# Binder variants against the YcgL domain-containing protein MS1047

The target is the YcgL domain-containing protein MS1047 from Mannheimia succiniciproducens.

Target sequence: MLCAIYKSKKKEGMYLYVAKRDYFDEVPETLKMAFGTPNFVMLFNLLGEKKLVRAENQEVLKHIQEQGFYLQMPPKQESLFEQFKAEQKAKQTKNKTALKVR

Starting minibinder sequence: SMSPAEAIDRLIDVFQEMQAKGEMFQADRHPRNRRLFAELFRALRAAGDEYDDEGEMSDEQSERYLLGNQ

The predicted pose of the binder on its target:
Amino acid sequence: MLCAIYKSKKKEGMYLYVAKRDYFDEVPETLKMAFGTPNFVMLFNLLGEKKLVRAENQEVLKHIQEQGFYLQMPPKQESLFEQFKAEQKAKQTKNKTALKVR
Amino acid sequence: SMSPAEAIDRLIDVFQEMQAKGEMFQADRHPRNRRLFAELFRALRAAGDEYDDEGEMSDEQSERYLLGNQ
Repeated sequence: MLCAIYKSKKKEGMYLYVAKRDYFDEVPETLKMAFGTPNFVMLFNLLGEKKLVRAENQEVLKHIQEQGFYLQMPPKQESLFEQFKAEQKAKQTKNKTALKVR
Repeated sequence: SMSPAEAIDRLIDVFQEMQAKGEMFQADRHPRNRRLFAELFRALRAAGDEYDDEGEMSDEQSERYLLGNQ
């Protein structure tokens, strides 16, 4: 079972799962407004070998089947986001250091 | 008045409760949600049409965040 995953520009860490690409008919308007313009990330096989890190594949599938979507909330552990963001800053610093080494 | 970030965070708390109960399709009907969305619209219009959270992850970063190193 493939689903389509979208990310929110309004809140990092918030993702919306729907049954197929570009299908938001069953998503409440209030959620669409809070989520903002959905930006496509990937198709994902909920019955495949790969497992979501922050959700249960079967729970996501159940929600999509019953309600037409699943909303993944951002984590309460801000340190995970800060570590991920720090890794991105480290990439930028490495690029600047490489240029300086010339 | 509530900032856009505060409005979104409060909506997330409401959505989390409603999704756990299987009631998300009714989100548009709750009077509490209408007030909160009115504040959200007002805050977003004051910040501009394209308010974005800063540090938006790329598609590749999002995939890694969702799946880890799989």

Every structure and every effect on binding described here is a computational prediction, not a measurement.

## Step 1: Phe41Ala

Phe41Ala is expected to improve binding greatly over the starting design. The phenylalanine, in binder helix 3, rests against target Met33, which alanine only grazes. Binder Leu40 and Leu44 now reach that methionine instead, suggesting that the bulky ring holds the helix away from the target. Although helix 1 gives up some contacts, this variant becomes the working design.

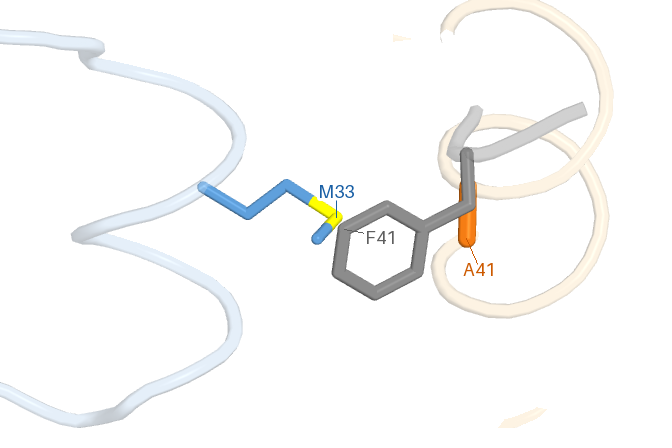
Phe41Ala beside target Met33, with the old side chain gray, the new one orange and the target residue blue. Only one of the repeated predictions is pictured each time, with dashes for its possible hydrogen bonds; some don't hold up in repeat predictions, and the text doesn't count them.

## Step 2: Gly22Asn/Glu56Arg/Gln61Asn

With Gly22Asn/Glu56Arg/Gln61Asn in place, the target is predicted to be engaged less well than by the working design. Asn22 adds a hydrogen bond to target Gln67, and Asn61 meets target Gln88. However, Arg56, in the loop before helix 4, brings positive charge close to target Lys9, and binder Asp59 loses its salt bridge to target Lys7. Repulsion from this lysine-rich patch may outweigh the gains. The edits are dropped.

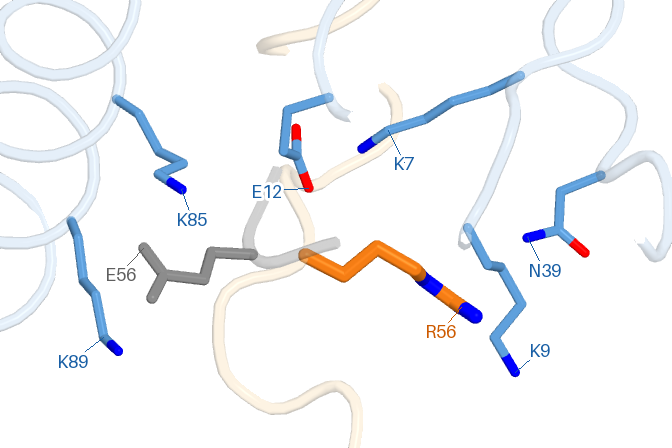
Glu56Arg with target Lys7, Lys9 and Glu12.

## Step 3: Asp28Tyr/Phe37Ile/Tyr65Leu/Gly68Tyr

For this binder, Asp28Tyr/Phe37Ile/Tyr65Leu/Gly68Tyr severely hinders predicted binding. The variant cannot be placed reliably on the target, so only the old contacts offer clues. Binder Asp28 hydrogen-bonds to target Thr30 and the backbone of Glu29 and Thr30, a job suited to a short carboxylate. Binder Tyr65 lies among target Tyr15, Arg54, Phe81 and Phe84. Either loss could matter, but neither is isolated. The set is discarded.

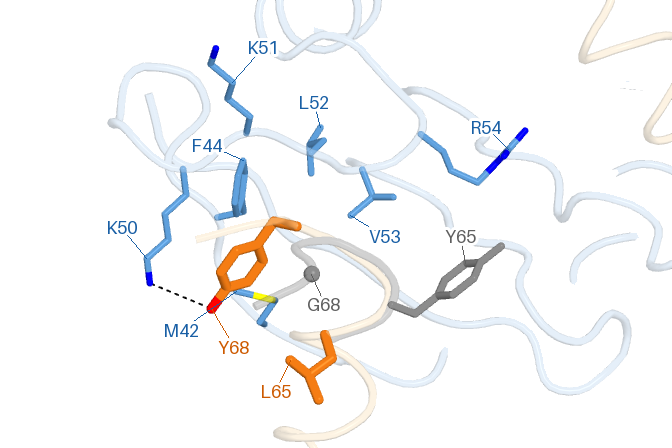
Tyr65Leu/Gly68Tyr with target Met42, Phe44, Val53 and Arg54.

## Step 4: Gln16Leu

The Gln16Leu variant's computed affinity for the target decreases. Both side chains reach from helix 1 to target Met73. Nearby, binder Ile12 trades target Pro74 for Met73, while binder Leu44 trades target Met33 for Lys10. These shifts do not clearly explain the decline. Gln16 stays.

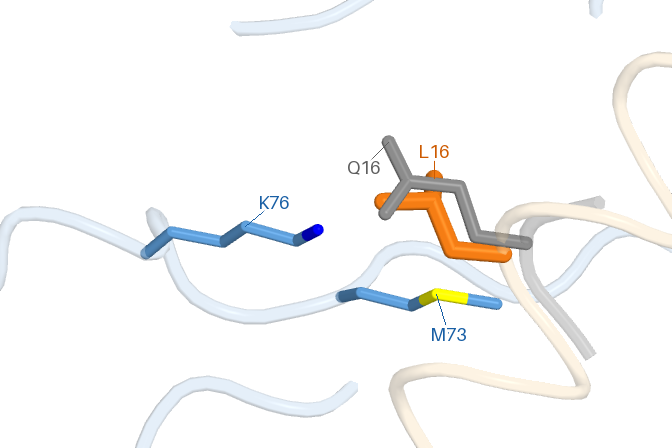
Gln16Leu with target Met73 and Lys76.

## Step 5: Gln19Phe/Tyr65Asp/Gln70Asp

Gln19Phe/Tyr65Asp/Gln70Asp sharply compromises modelled affinity, and no dependable bound arrangement emerges. In the working design, Gln19 hydrogen-bonds to the backbone of target Leu71, and Gln70 to that of target Lys51. Neither replacement side chain would normally donate such a bond, and Asp65 offers a charge to a largely aromatic target patch. Any of these could contribute. None is kept.

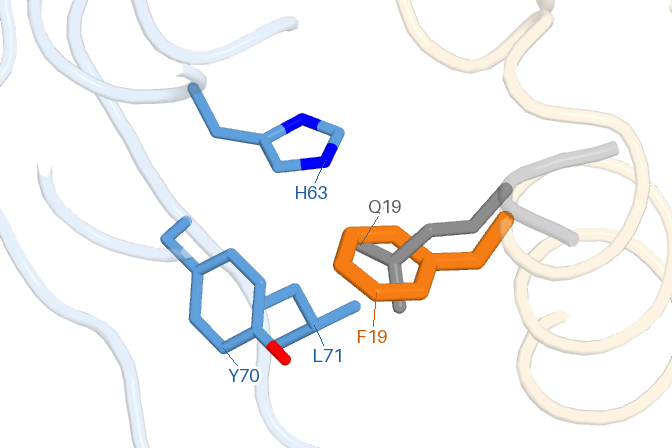
Gln19Phe with target His63, Tyr70 and Leu71, the old binder overlaid on the new pose.

## Step 6: Asp59Asn/Gln61Glu/Leu67Phe/Gln70Ser

Asp59Asn/Gln61Glu/Leu67Phe/Gln70Ser is expected to leave binding about as it is. In helix 4, Asn59 replaces the salt bridge to target Lys7 with hydrogen bonds to that lysine and the target Phe40 backbone. Phe67 retains target Met42, Phe44 and Leu52 and adds Lys50 and Lys51, which Ser70 releases. Glu61 finds no lasting partner. Gains and losses may cancel, and the working design is unchanged.

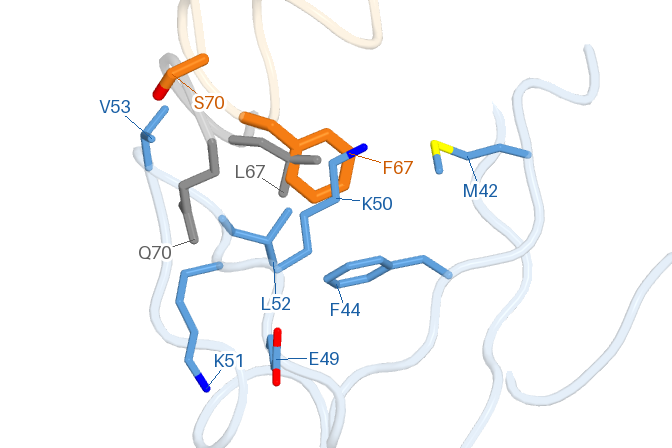
Leu67Phe/Gln70Ser with target Met42, Phe44, Lys50, Lys51 and Leu52.

## Step 7: Met24Phe

With Met24Phe in place, predicted engagement of the target is far poorer than with the working design. The helix 2 methionine leans on target Phe69, and the ring additionally reaches target Pro28 and Leu31. Yet binder Ala27 loses target Pro28, binder Phe15 loses target Thr30, and binder Gln19 loses target His63. A rigid ring may displace neighbors that flexible methionine accommodates. Met24 stays.

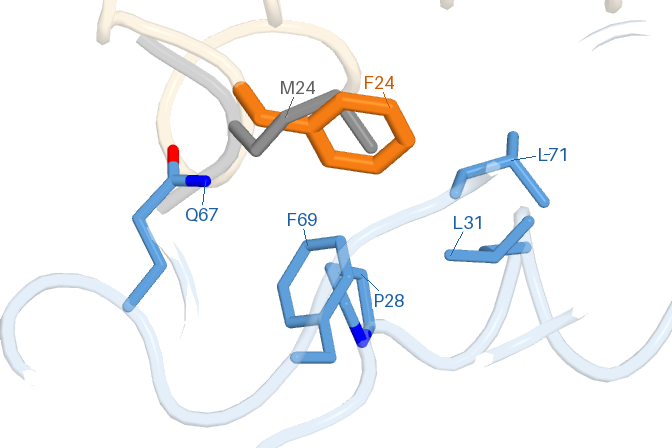
Met24Phe with target Pro28, Leu31 and Phe69.

## Step 8: Asp9Glu/Gln19Phe/Glu56Val

Asp9Glu/Gln19Phe/Glu56Val greatly hinders this binder's computed binding, leaving its position on the target uncertain. Glu9 preserves the charge that pairs with target Lys11, and binder Glu56 has only glancing contacts to lose. Gln19Phe, shared with step 5, is the likeliest cause because it removes the amide that bonds to the target Leu71 backbone, though it is not tested alone. The edits are dropped.

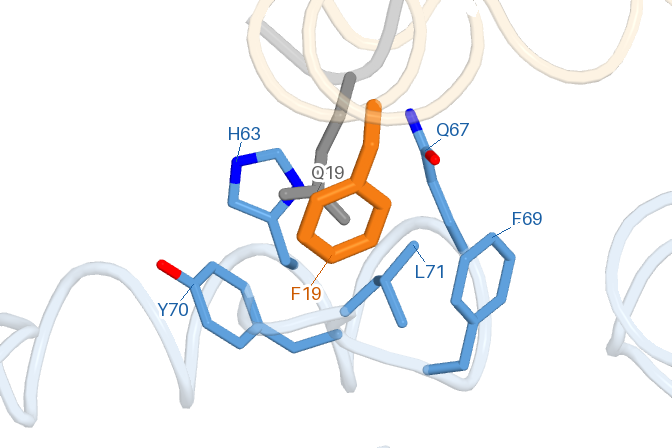
Gln19Phe with target His63, Phe69, Tyr70 and Leu71, the old binder overlaid on the new pose.

## Step 9: Phe37Ala/Asp52Glu/Ser62Ala

The Phe37Ala/Asp52Glu/Ser62Ala variant's predicted affinity increases. Ala37 keeps target Thr30 but releases Met33, and Glu52 stays against target Lys9. Ala62 still sits on target Tyr15 and Val41, without serine's hydrogen bond to the tyrosine. As no new contact appears, reduced crowding in helix 3 or alanine's preference for helices may be responsible. All three edits enter the working design.

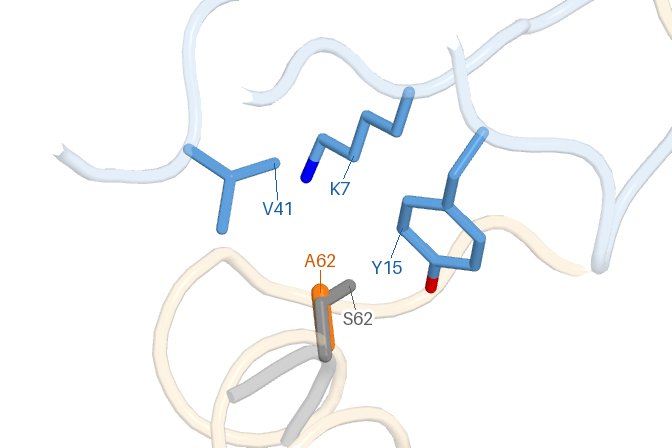
Ser62Ala with target Lys7, Tyr15 and Val41.

## Step 10: Ala27Tyr/Met57Leu/Asp59Tyr

Ala27Tyr/Met57Leu/Asp59Tyr compromises computed affinity for the target. Binder Met57 touches target Phe81 and Phe84 while its backbone bonds to target Lys7 and Glu12; Leu57 instead lies against target Lys7, Lys9 and Asn39. Tyr59 exchanges the Lys7 salt bridge for contact with target Phe40 and Val41, and Tyr27 adds target Thr30. A less well anchored binder loop is one possible cause. The set is not kept.

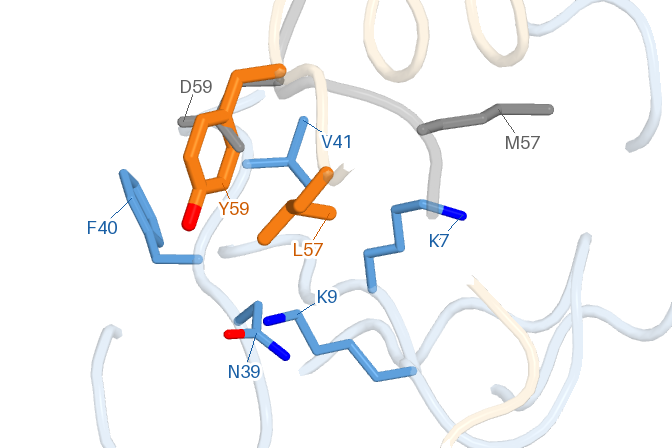
Met57Leu/Asp59Tyr with target Lys7, Lys9, Phe40 and Val41, the old binder overlaid on the new pose.

## Step 11: Phe25Arg/Asn33Val/Asp53Ala/Glu63Arg

Phe25Arg/Asn33Val/Asp53Ala/Glu63Arg is expected to improve binding slightly. Arg25 gains a hydrogen bond to the target Glu66 backbone, and Val33 settles onto target Thr30, which asparagine only brushes. Ala53 removes a negative charge near target Glu12, giving up a bond to that residue's backbone but preserving its own backbone pairing with target Lys9. Arg63 remains against target Met42. The small gain cannot be assigned to one edit, and all four are carried forward.

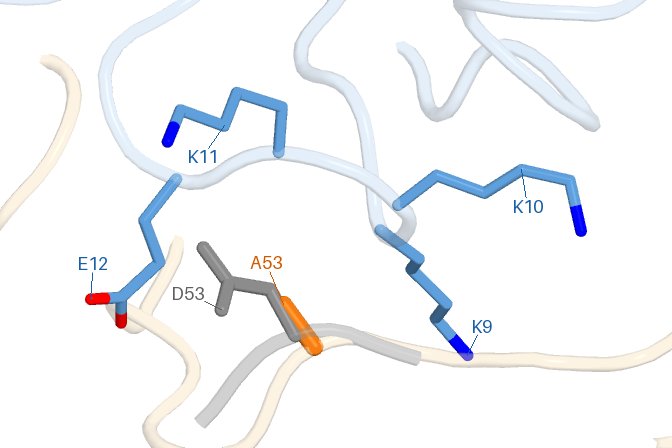
Asp53Ala with target Lys9, Lys10, Lys11 and Glu12.

## Step 12: Gly22His/Arg25Tyr/Met57Trp

With Gly22His/Arg25Tyr/Met57Trp in place, the target is predicted to be engaged about as well as by the working design. Tyr25 loses the link to target Glu66, but His22 bonds to that residue and touches target His63. Trp57 keeps the backbone bond to target Lys7 while leaving the target's aromatic patch for Glu12. The exchanges appear to balance, and they are not adopted.

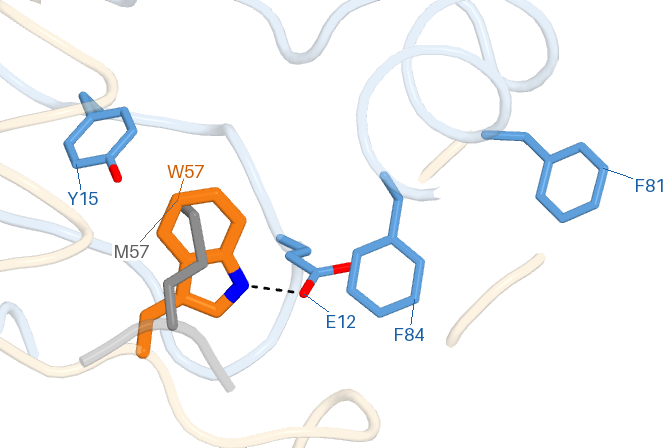
Met57Trp with target Glu12, Tyr15, Phe81 and Phe84.

## Step 13: Asp9Tyr/Ile12Gln/Ala37Tyr

For this binder, Asp9Tyr/Ile12Gln/Ala37Tyr hinders modelled binding. Tyr9 gives up the salt bridge with target Lys11 and meets target Ser79 and Gln83. Gln12 bonds to the target Pro74 backbone but puts a polar amide against target Met14 and Met73. Tyr37 bonds to target Glu29 while restoring bulk near Met33. The new bonds may not repay the lost charge pairing and nonpolar fit. The edits are dropped.

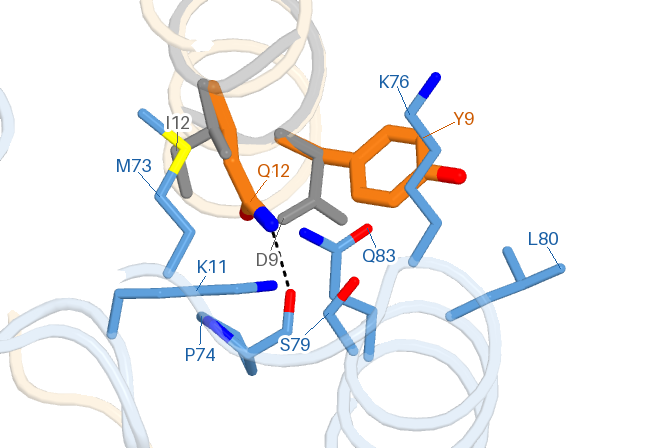
Asp9Tyr/Ile12Gln with target Lys11, Met73, Pro74 and Gln83, the old binder overlaid on the new pose.

## Step 14: Glu56Gln

The Glu56Gln variant's computed affinity is essentially maintained. Glutamine still lies along target Lys9, keeps its backbone hydrogen bond to target Glu12, and now also rests against that glutamate. The negative charge at this binder position therefore seems dispensable. The working design retains Glu56.

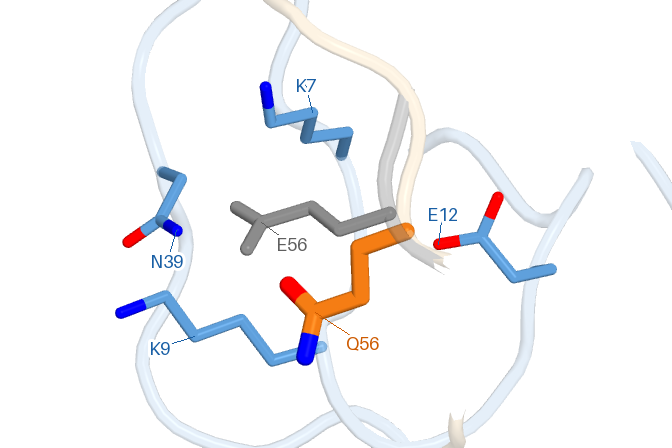
Glu56Gln with target Lys7, Lys9, Glu12 and Asn39.

## Step 15: Ala7Leu/Gln16Ala/Asp49Glu

Ala7Leu/Gln16Ala/Asp49Glu spares predicted affinity for the target. Binder position 7 has no stable target contact before or after, and Ala16 still reaches target Met73. Glu49 loses its backbone hydrogen bond to target Lys10, while binder Glu56 gains a salt bridge to target Lys7. Tolerance of alanine here hints that step 4 reflects leucine's shape more than the missing amide. The working design stands.

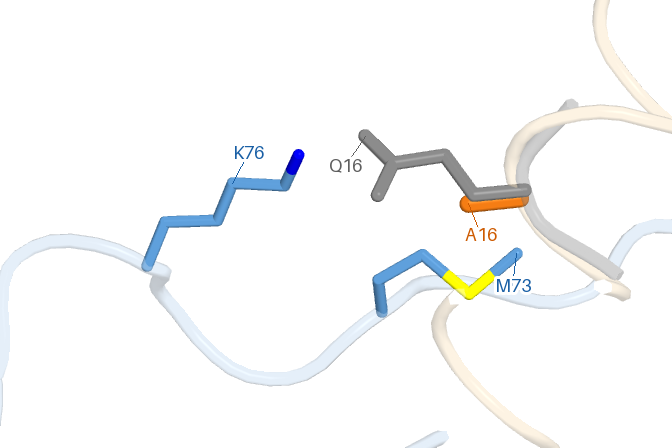
Gln16Ala with target Met73 and Lys76.

## Step 16: Gln16Ala/Ala53Glu/Glu56Leu

Gln16Ala/Ala53Glu/Glu56Leu is expected to leave binding roughly unchanged. Ala16 again holds target Met73. Glu53 keeps the backbone pairing with target Lys9 and adds a salt bridge to target Lys11 and a bond to the target Glu12 backbone. Leu56 touches target Lys9 and Glu12 but loses its backbone bond to the latter. The loop changes may offset each other, and nothing is carried forward.

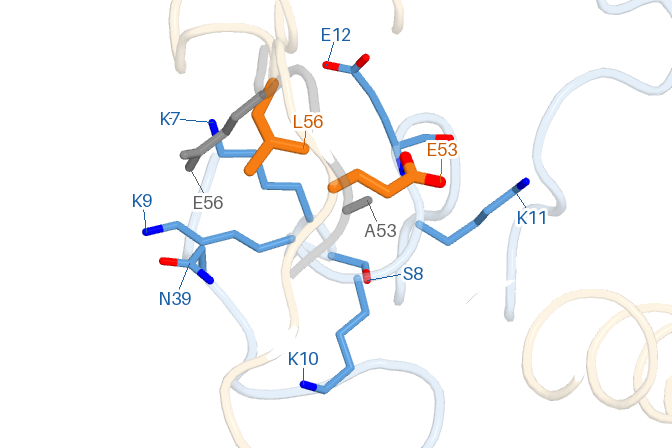
Ala53Glu/Glu56Leu with target Lys9, Lys10, Lys11 and Glu12.

## Step 17: Asp13Gln/Met24Trp/Ala37Val/Gln70Arg

With Asp13Gln/Met24Trp/Ala37Val/Gln70Arg in place, modelled engagement falls below that of the working design. Gln13 loses the salt bridge to target Lys76, and Arg70 lets go of target Lys50 and Lys51. Trp24 spreads onto target Pro28, Leu31 and Leu71, and Val37 adds target Met33. As in step 7, a ring at binder position 24 accompanies a decline, though the lost polar contacts could also account for it. The set is discarded.

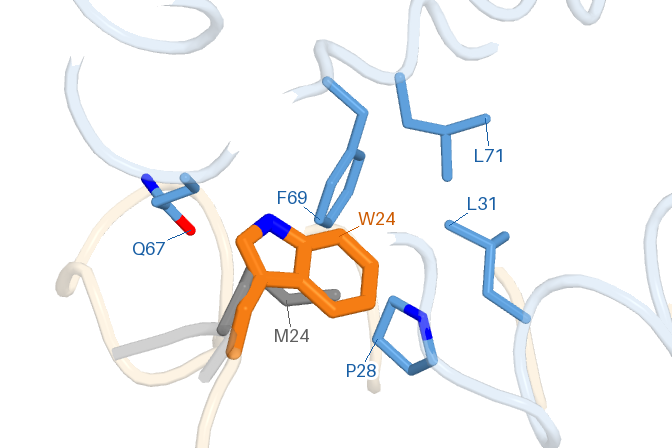
Met24Trp with target Pro28, Leu31, Gln67, Phe69 and Leu71.

## Step 18: Tyr51Glu/Glu56Ala/Gln61Glu

Tyr51Glu/Glu56Ala/Gln61Glu hinders this binder's predicted binding. Glu51 loses tyrosine's packing and backbone bond with target Lys10, Ala56 only skims target Lys9 and Glu12, and Glu61 stays peripheral. Binder Asp49 and Ala53 also lose their backbone bonds to the target. Binder Glu52 gains a salt bridge to target Lys10, but that apparently cannot compensate for a loosened loop. The edits are dropped.

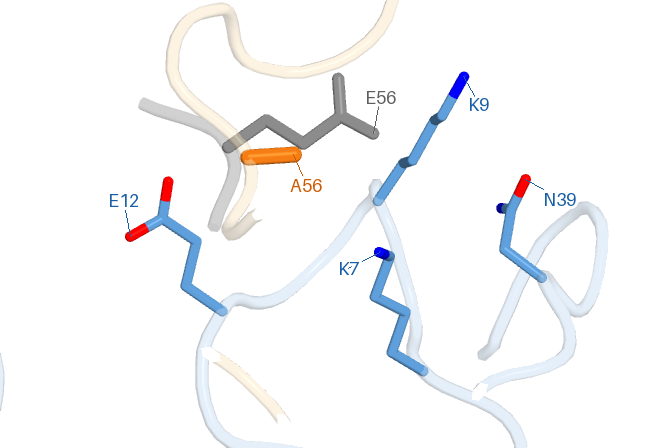
Glu56Ala with target Lys7, Lys9, Glu12 and Asn39.

## Final design

The best design is the working design from step 11, which combines the edits of steps 1, 9 and 11 and is predicted to bind far better than the start.

Final sequence: SMSPAEAIDRLIDVFQEMQAKGEMRQADRHPRVRRLAAELARALRAAGDEYEAEGEMSDEQARRYLLGNQ

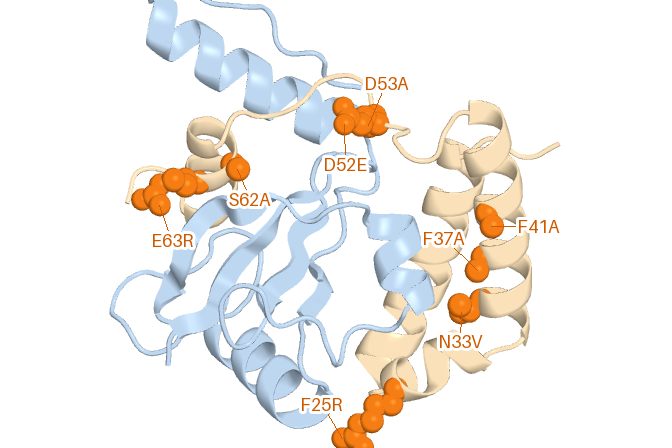
The final complex, with the target pale blue, the binder pale orange and side chains that differ from the start as orange spheres.

## What this target wants from a binder

In binder helices 1 and 2, the predictions favor nonpolar contacts bordered by well-placed polar groups. Ile12 covers target Met14 and Pro74, Phe15 covers target Leu31 and Leu71, and flexible Met24 meets target Phe69. The Gln19 amide and Asp28 carboxylate bond to the target backbone, while Asp9 and Asp13 pair with target Lys11 and Lys76.

In helix 3, facing target Thr30 and Met33, they favor alanine at binder position 41 and, less certainly, at 37, leaving Leu40 and Leu44 to cover the methionine.

The following binder loop fares best with its backbone bonded along target Lys7 to Glu12, and it tolerates some side-chain variation at 53, 56 and 57. Helix 4 supplies aromatic Tyr65 for target Tyr15, Phe81 and Phe84, and nonpolar Ala62, Leu66 and Leu67 for the target's strands.

The predictions disfavor phenylalanine at binder positions 24 and 41 and leucine at 16, each shown by a single edit. Combined edits also caution against replacing Gln19, Asp28, Tyr51 or Tyr65, making position 12 polar, or placing arginine at 56 beside the target's lysines. Overall, they favor side chains that leave their neighbors seated over larger ones that merely touch more of the target.